Nanobody design against immunity protein 50

The target is immunity protein 50 of a polymorphic toxin system from Nonlabens: MNEEIYISDSFGDFNVVVEGDEHSLWAYVFENVNEEYQILCDGFICSRGLTVQSNEDVKTYIEKGSQPPLMEEYASTVAIQENLSPTDISISINMVEIVVEVKSVPFLKIDFEHLKPYSKAVSKDGPYGFAWREEI

The starting nanobody, numbered sequentially along its chain: EVQLVESGGGVVQPGGSLRLSCVASRIILSRNNMAWYRQTPGNQRDWLATILRWDFTVYADSVKGRFTVSRDNAKNTVYLQMNSLRPEDTALYYCRDMIFGYWGQGTLVTVSS

Predicted starting complex, target first:
């Protein structure tokens, strides 16, 4: 049902990969240090249609080695973005920040100074990162 | 290359405690999901606990309340504090990076009188 999404971009020694699984879209930030990649952080972009009700539901995904699906408690009003294709996703990287857009709307922002992910799909801070606030 | 090195295993009496460590090289643990697993001979590795970004934790029912996962960002180390140990906790304990899927070599825990 969900189309495969795997998009990457780079800026200097930094690489950003946007990858979708069966339930969500995530960004991963890498830095090339001495010809080896290091993970700096990741960021939750949005749900692809699945939300779960409880910590118990998240646990079953985590024990299988998957990223946690979005709990409804943390979901914003725009958290679910259905029928995504690779052409719906764009990455912008500069010296200050990374921005991932979904259908031409900024959904994820990671600044390089703090490496904190802010997502419009998130209504409050928690295991999916930080809620996007305009004054940030 | 990425390396994960577990330590802190040993022999302990039932009811005792141990703290396991997992030190990483060439991966920054502070912003990665890290997990602990254990394995007994002839069995698959059992998931025990995961520490998510910003120190959210999730535990298997079998260890909840007895085991605590934590991390020390300054030392690039993840810990598993094991309390109230039982003979059935005897196993080889592994840490695992949940982004790339790397495994450590394991550290042996034996709980016996």
């Amino acid at each position: 049902m969900n189309e495969e999404i795997y998009i990457s971009d780079s800026f200097g020694d930094f690489n950003v990969v946007v990858e979708g699984d069966e339930h969500s879209l995530w960004a991963y930030v890498f830095e090339n240090v001495n010809e080896e990649y290091q993970i700096l952080c990741d960021g939750f972009i949005c749900s692809r249609g699945l939300t779960v009700q409880s910590n118990e539901d998240v646990k079953t995904y985590i024990e299988k080695g998957s990223q946690p699906p979005l709990m409804e408690e943390y979901a914003s009003t725009v958290a679910i973005q259905e029928n995504l294709s690779p052409t719906d996703i764009s990455i912008s990287i500069n010296m200050v920040e990374i921005v991932v857009e979904v259908k031409s709307v900024p959904f994820l922002k990671i600044d390089f100074e703090h490496l904190k992910p802010y997502s419009k799909a998130v209504s409050k801070d928690g295991p999916y990162g930080f809620a996007w606030r305009e004054e940030i | 290359e990425v390396q994960l090195v577990e330590s802190g295993g040993g022999v302990v009496q039932p009811g005792g405690s141990l703290r396991l460590s997992c030190v990483a090289s060439r991966i920054i643990l502070s912003r990665n999901n890290m997990a602990w697993y254990r394995q007994t001979p002839g069995n698959q590795r059992d998931w025990l606990a995961t520490i998510l970004r910003w120190d959210f934790t999730v535990y298997a029912d079998s260890v909840k309340g007895r085991f605590t996962v934590s991390r020390d960002n300054a030392k690039n180390t993840v810990y598993l504090q094991m309390n109230s140990l039982r003979p059935e906790d005897t196993a080889l304990y592994y840490c695992r990076d949940m982004i790339f899927g790397y495994w450590g070599q394991g550290t042996l825990v034996t709980v016996s009188s």

Every structure, and every gain, loss or lack of change in affinity, is a computational estimate rather than a measurement.

Round 1 makes two substitutions in the nanobody, Ile27Phe in CDR1 and Tyr59Phe in CDR2. Ile27 rests on target Ile39, while Tyr59 only grazes target Lys59. Predicted affinity is essentially unchanged. Phe27 keeps the same hydrophobic partner, and Phe59 hydrogen-bonds to target Lys59 through its backbone. The starting design remains the reference.

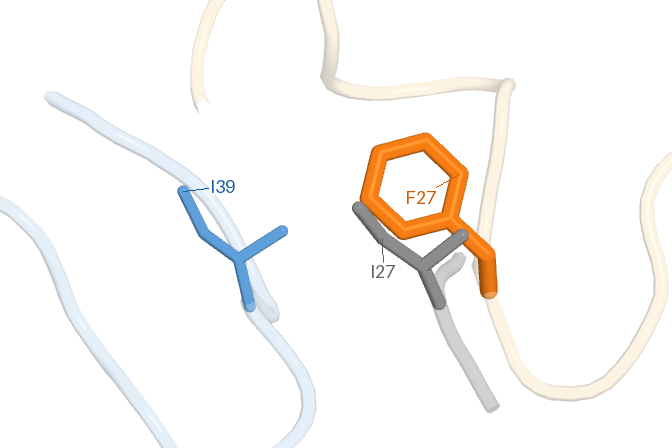
Ile27Phe beside target Ile39, with the old side chain gray, the new one orange and target residues blue. The close-ups each come from a single predicted structure, whose polar contacts are dashed; the description keeps to bonds found in a majority of the models.

Round 2 combines Trp54Asn and Phe56Asp in CDR2. These rings cover a target loop, Trp54 at Gly129 and Phe130, and Phe56 at Pro127. The pair is computed to be strongly unfavorable and is discarded. No reliable pose emerges, plausibly because small polar groups cannot replace that nonpolar cover.

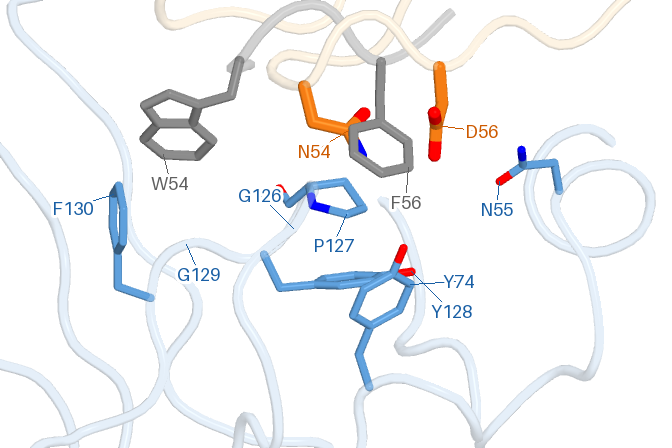
Trp54Asn and Phe56Asp with target Gly126 through Phe130.

Round 3 tries Phe56Pro, again opposite target Pro127, with Phe100Ser in CDR3, where the ring contacts target Phe30 and Ile39. Predicted affinity is much lower, so neither is kept. The binding mode is uncertain, but losing two aromatic contacts is a likely cause.

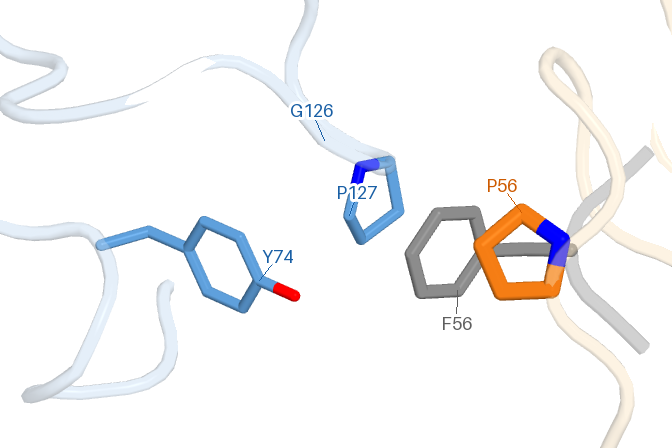
Phe56Pro near target Tyr74, Gly126 and Pro127.

In round 4, Arg26Ala replaces a CDR1 residue salt-bridged to target Glu36, and Met98Leu a CDR3 residue touching target Gly65. This design comes out behind in the prediction and is dropped. Without a dependable pose, the missing charge pair is only a suspect.

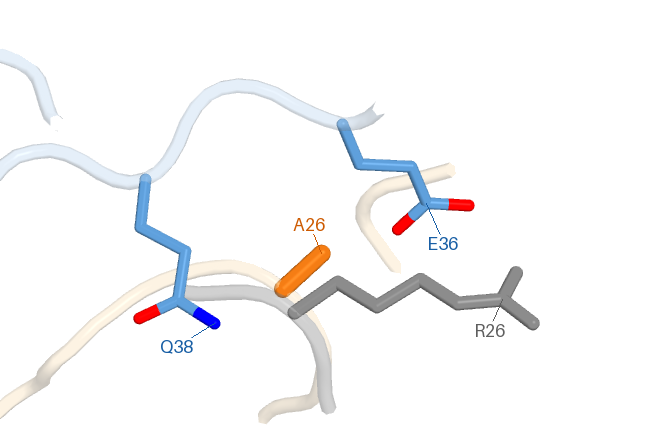
Arg26Ala near target Glu36 and Gln38.

Round 5 pairs Thr50Leu, at CDR2's contact with target helix residue Ile62, with Phe100Gly, opposite target Phe30 and Ile39. Predicted affinity decreases, and the reference stands. The model cannot place the nanobody convincingly, although both designs lacking Phe100 fall behind, suggesting that its ring matters.

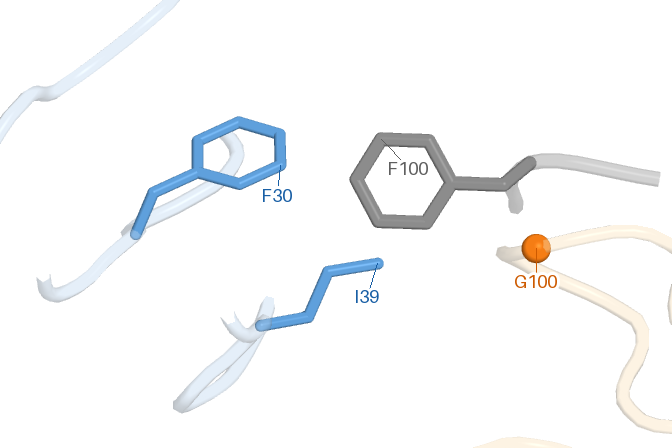
Phe100Gly with target Phe30 and Ile39.

Round 6 introduces Arg53Ile in CDR2 and Ile99Phe in CDR3. Arg53 lies against target Trp26, forms a salt bridge with Asp42 and hydrogen-bonds to Gln67, while Ile99 touches target Tyr28 and Ile39. The two designs come out about level in the prediction, so the reference stays. Ile53 now meets target Pro127, and Phe99 retains Tyr28. The salt bridge appears dispensable, or new packing offsets its loss.

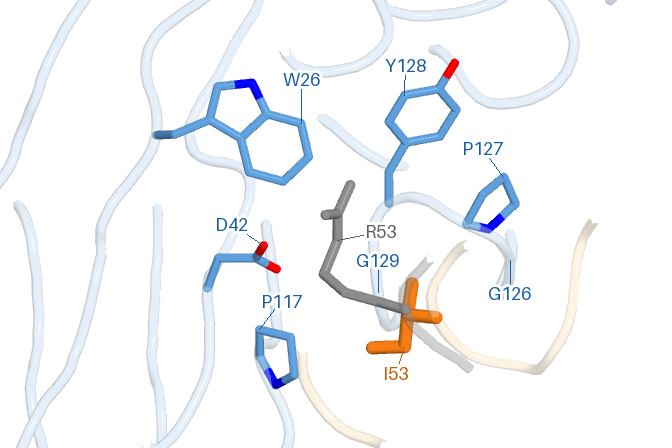
Arg53Ile among target Trp26, Asp42 and Pro127.

Round 7 changes the same residues through Arg53Gly and Ile99Gly, removing side chains that reach target Asp42 and Tyr28, among others. The nanobody is predicted to bind far more tightly and becomes the reference. The glycines make little contact themselves. However, Ile28 gains a backbone-to-backbone hydrogen bond with target Ile39, the Asn33 backbone bonds to target Asp42, and Met98 moves onto target Gln67. Removing bulk probably lets CDR1 settle against the target strand, though neither glycine can be credited alone.

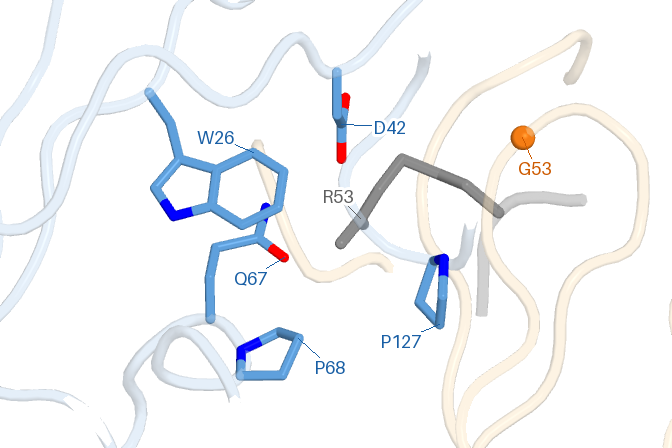
Arg53Gly with target Trp26, Asp42 and Gln67.

Round 8 brings Leu52Pro in CDR2, where leucine leans on target Pro127, and Tyr102Leu in CDR3, where tyrosine has no lasting partner. Predicted affinity decreases sharply, and both are rejected. There is no trustworthy pose to inspect, but proline may distort CDR2.

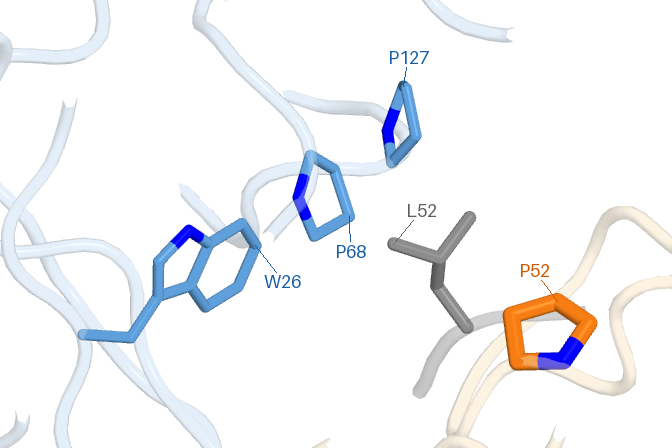
Leu52Pro near target Trp26, Pro68 and Pro127.

Round 9 tests Asn33Ser in CDR1 and Val58Leu in CDR2. Asn33 hydrogen-bonds to target Asp42 and Gln67, and Val58 touches target Pro127. The combination is computed to be unfavorable and is set aside. Leu58 keeps its partner and Ser33 still bonds to Asp42, but the link to Gln67 disappears, perhaps because serine is too short.

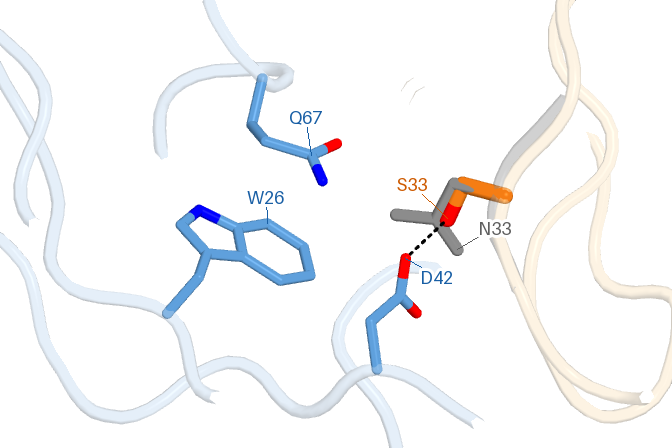
Asn33Ser with target Trp26, Asp42 and Gln67.

Round 10 makes Phe56His and Val58Pro. Both original residues contact target Pro127, and Phe56 also covers Gly126. The result falls far behind in the prediction, leaving the reference in place. The pose shifts: His56 has no stable contact, Pro58 lands on target Ile39, and Met98 leaves target Gln67. CDR2 seems to have lost its hold on the loop.

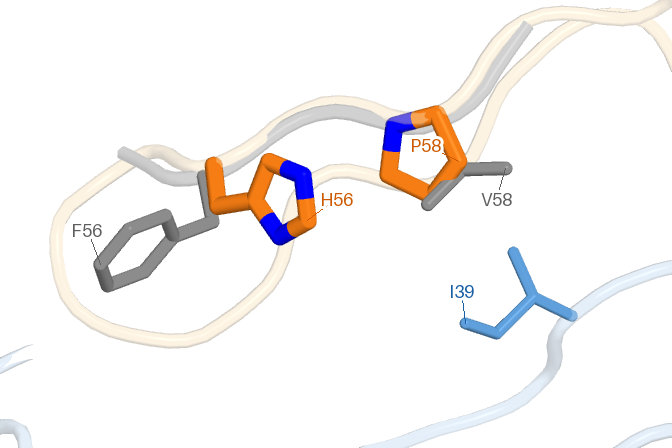
Phe56His and Val58Pro near target Ile39, with the old binder laid onto the new pose.

In round 11, Leu29Met alters a CDR1 residue that brushes target Ile39, and Gly99Pro one that just reaches target Tyr28, Asp42 and Gln67. Predicted affinity is much lower, and the pair is dropped. Met29 finds no regular partner. Pro99 presses on target Tyr28, while the Asn33 backbone bond and Met98 contact gained in round 7 vanish, suggesting that filling this space undoes the closer fit.

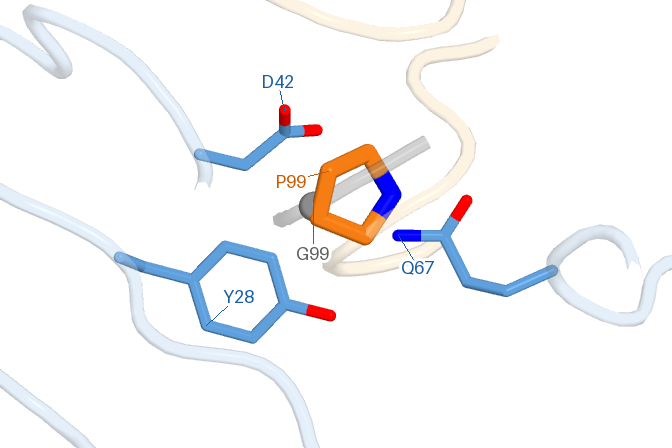
Gly99Pro with target Tyr28, Asp42 and Gln67.

Round 12 joins Asn33Gln to Gly99Arg. Asn33 links target Asp42 and Gln67, both of which Gly99 lightly touches. This variant is predicted to bind far more weakly and is not retained. Gln33 keeps target Gln67 and reaches Pro68 but loses Asp42. Arg99 sits on target Tyr28, and Met98 again loses target Gln67. Crowding is a reasonable explanation.

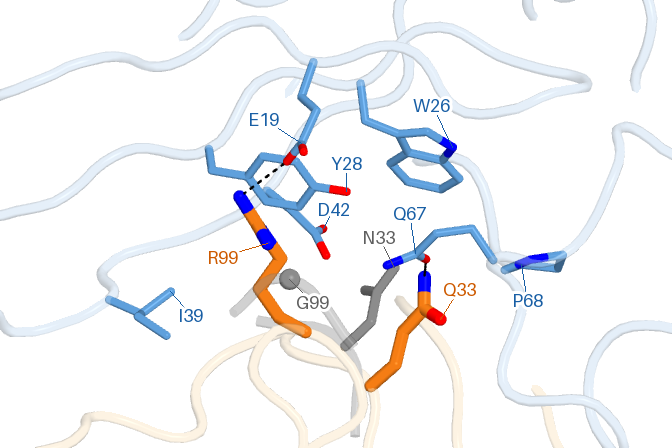
Asn33Gln and Gly99Arg among target Tyr28, Asp42, Gln67 and Pro68.

Round 13 applies Ile28Leu in CDR1 and Tyr102Trp in CDR3. Ile28 contacts target Glu36 and Gln38 and pairs its backbone with Tyr37 and Ile39, whereas Tyr102 lacks a steady contact. Predicted affinity decreases, so the reference holds. Leu28 retains only the bond to target Ile39, which Trp102 merely skims. Isoleucine's beta-branching may better support an extended backbone.

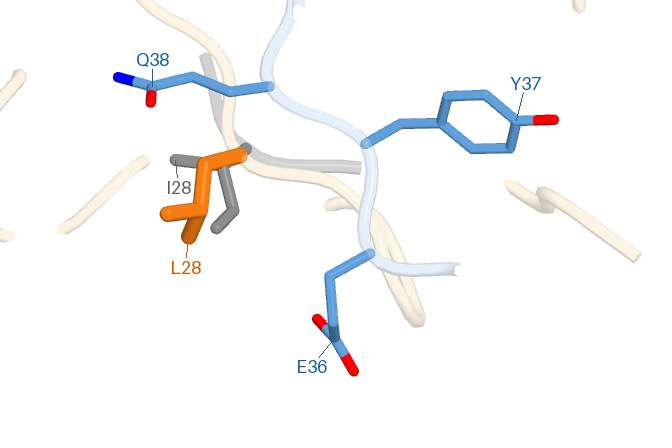
Ile28Leu beside target Glu36, Tyr37 and Gln38.

Round 14 makes the single substitution Phe56Tyr, where the ring lies on target Gly126 and Pro127. Predicted affinity is higher, and this becomes the reference. Tyr56 keeps target Pro127, adds Met71 and hydrogen-bonds to helix residue Asn55. The nanobody's Thr57 backbone and Val58 also engage Asn55. Tyrosine likely succeeds by adding a hydroxyl while preserving the large ring absent from the aspartate, proline and histidine variants.

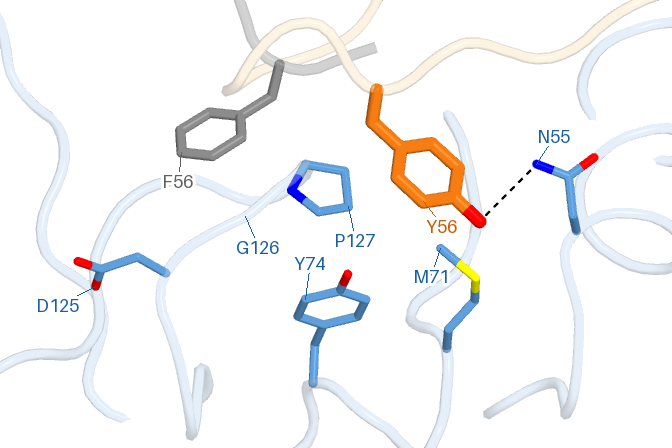
Phe56Tyr with target Asn55, Met71 and Pro127.

Round 15 tests Arg26His alone. By now Arg26 forms a salt bridge with target Glu36, lies along Tyr37 and Gln38, and shares a backbone hydrogen bond with Ile39. The substitution is computed to be strongly unfavorable and is rejected. His26 makes only glancing contact with target Tyr37. Short and mostly uncharged, histidine apparently cannot supply arginine's reach and charge, consistent with the alanine variant in round 4.

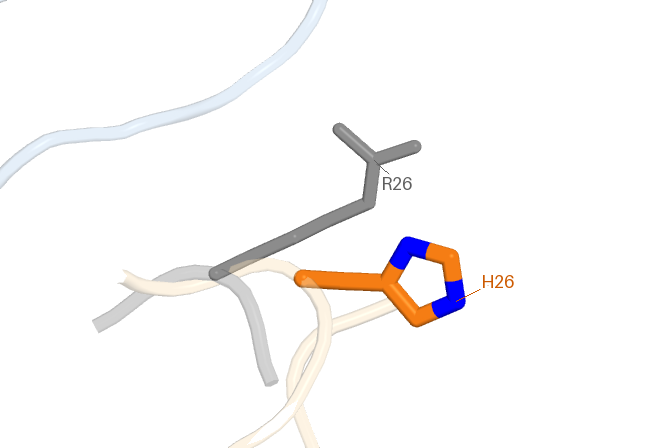
Arg26His, with the old binder laid onto the new pose.

Round 16 combines Arg31Tyr in CDR1 with Val58Gln. Arg31 touches target Cys41 and Leu115 and hydrogen-bonds to the backbones of Asp42, His114 and Leu115. Val58 sits against target Asn55, Lys59 and Ile62. The design comes out far behind in the prediction and is discarded. Tyr31 preserves most contacts, while Gln58 bonds to target Asn55 but abandons Lys59 and Ile62. The Arg26 salt bridge and Thr57 backbone bond also disappear, so the disturbance seems to spread beyond either site.

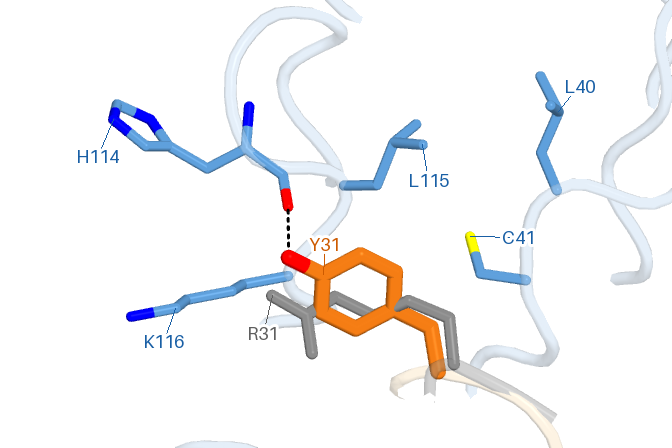
Arg31Tyr near target Cys41, His114 and Leu115.

Round 17 makes Arg31Asn and Asn32Val in CDR1. Arg31 reaches from target Cys41 and Asp42 to His114 and Leu115, while Asn32 touches target Cys41 and bonds to the backbones of Leu40 and Asp42. Predicted affinity increases, and both are kept. Asn31 gives up target His114 and Leu115, retains Cys41 and Asp42, and takes over the Leu40 bond. Val32 nestles against target Cys41 and Asp42. The pair may divide hydrogen bonding and packing more effectively along the strand.

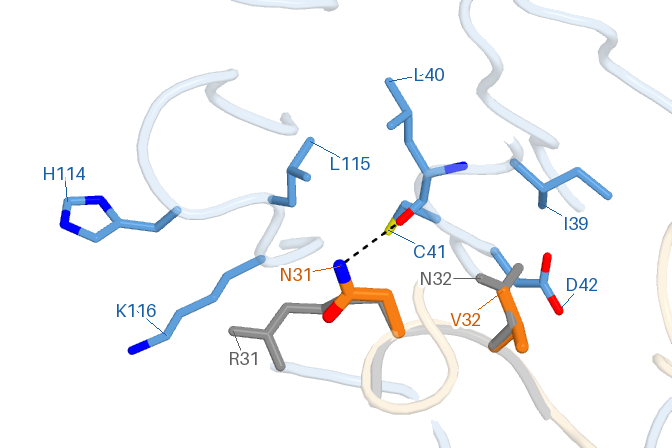
Arg31Asn and Asn32Val beside target Leu40, Cys41 and Asp42.

This last reference is the best design overall. It carries Arg31Asn, Asn32Val, Arg53Gly, Phe56Tyr and Ile99Gly, has a confidently modelled interface, and is predicted to bind far more tightly than the start.

Its sequence: EVQLVESGGGVVQPGGSLRLSCVASRIILSNVNMAWYRQTPGNQRDWLATILGWDYTVYADSVKGRFTVSRDNAKNTVYLQMNSLRPEDTALYYCRDMGFGYWGQGTLVTVSS

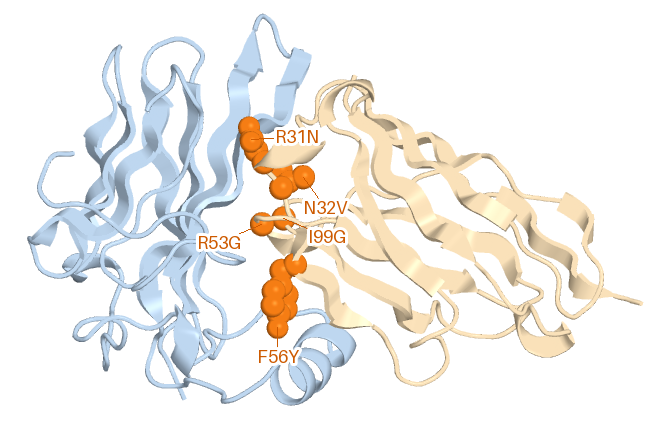
The final complex, with the target pale blue, the nanobody pale orange and side chains differing from the start as orange spheres.

The predictions favor a CDR1 that lies along the target strand from Glu36 to Asp42 and hydrogen-bonds to its backbone. On the nanobody, that means a long, positive arginine at 26, isoleucine at 28, asparagine at 31 paired with valine at 32, and asparagine at 33 linking target Asp42 and Gln67. Glycines at 53 and 99 together seem to leave room for this approach.

They also favor nonpolar cover on either side: Phe100 over target Tyr28, Phe30 and Ile39, and Leu52 and Trp54 on the target loop around Pro127. Nanobody position 56 prefers tyrosine, which both packs and bonds to target Asn55, while Val58 and framework Trp47 rest on that helix at Lys59 and Ile62.

The models argue against shortening Arg26, stripping away the interface aromatics, putting proline in CDR2 or refilling position 99. Apart from the Arg26 case, these warnings rest on paired substitutions, so the blame for any one position is less certain.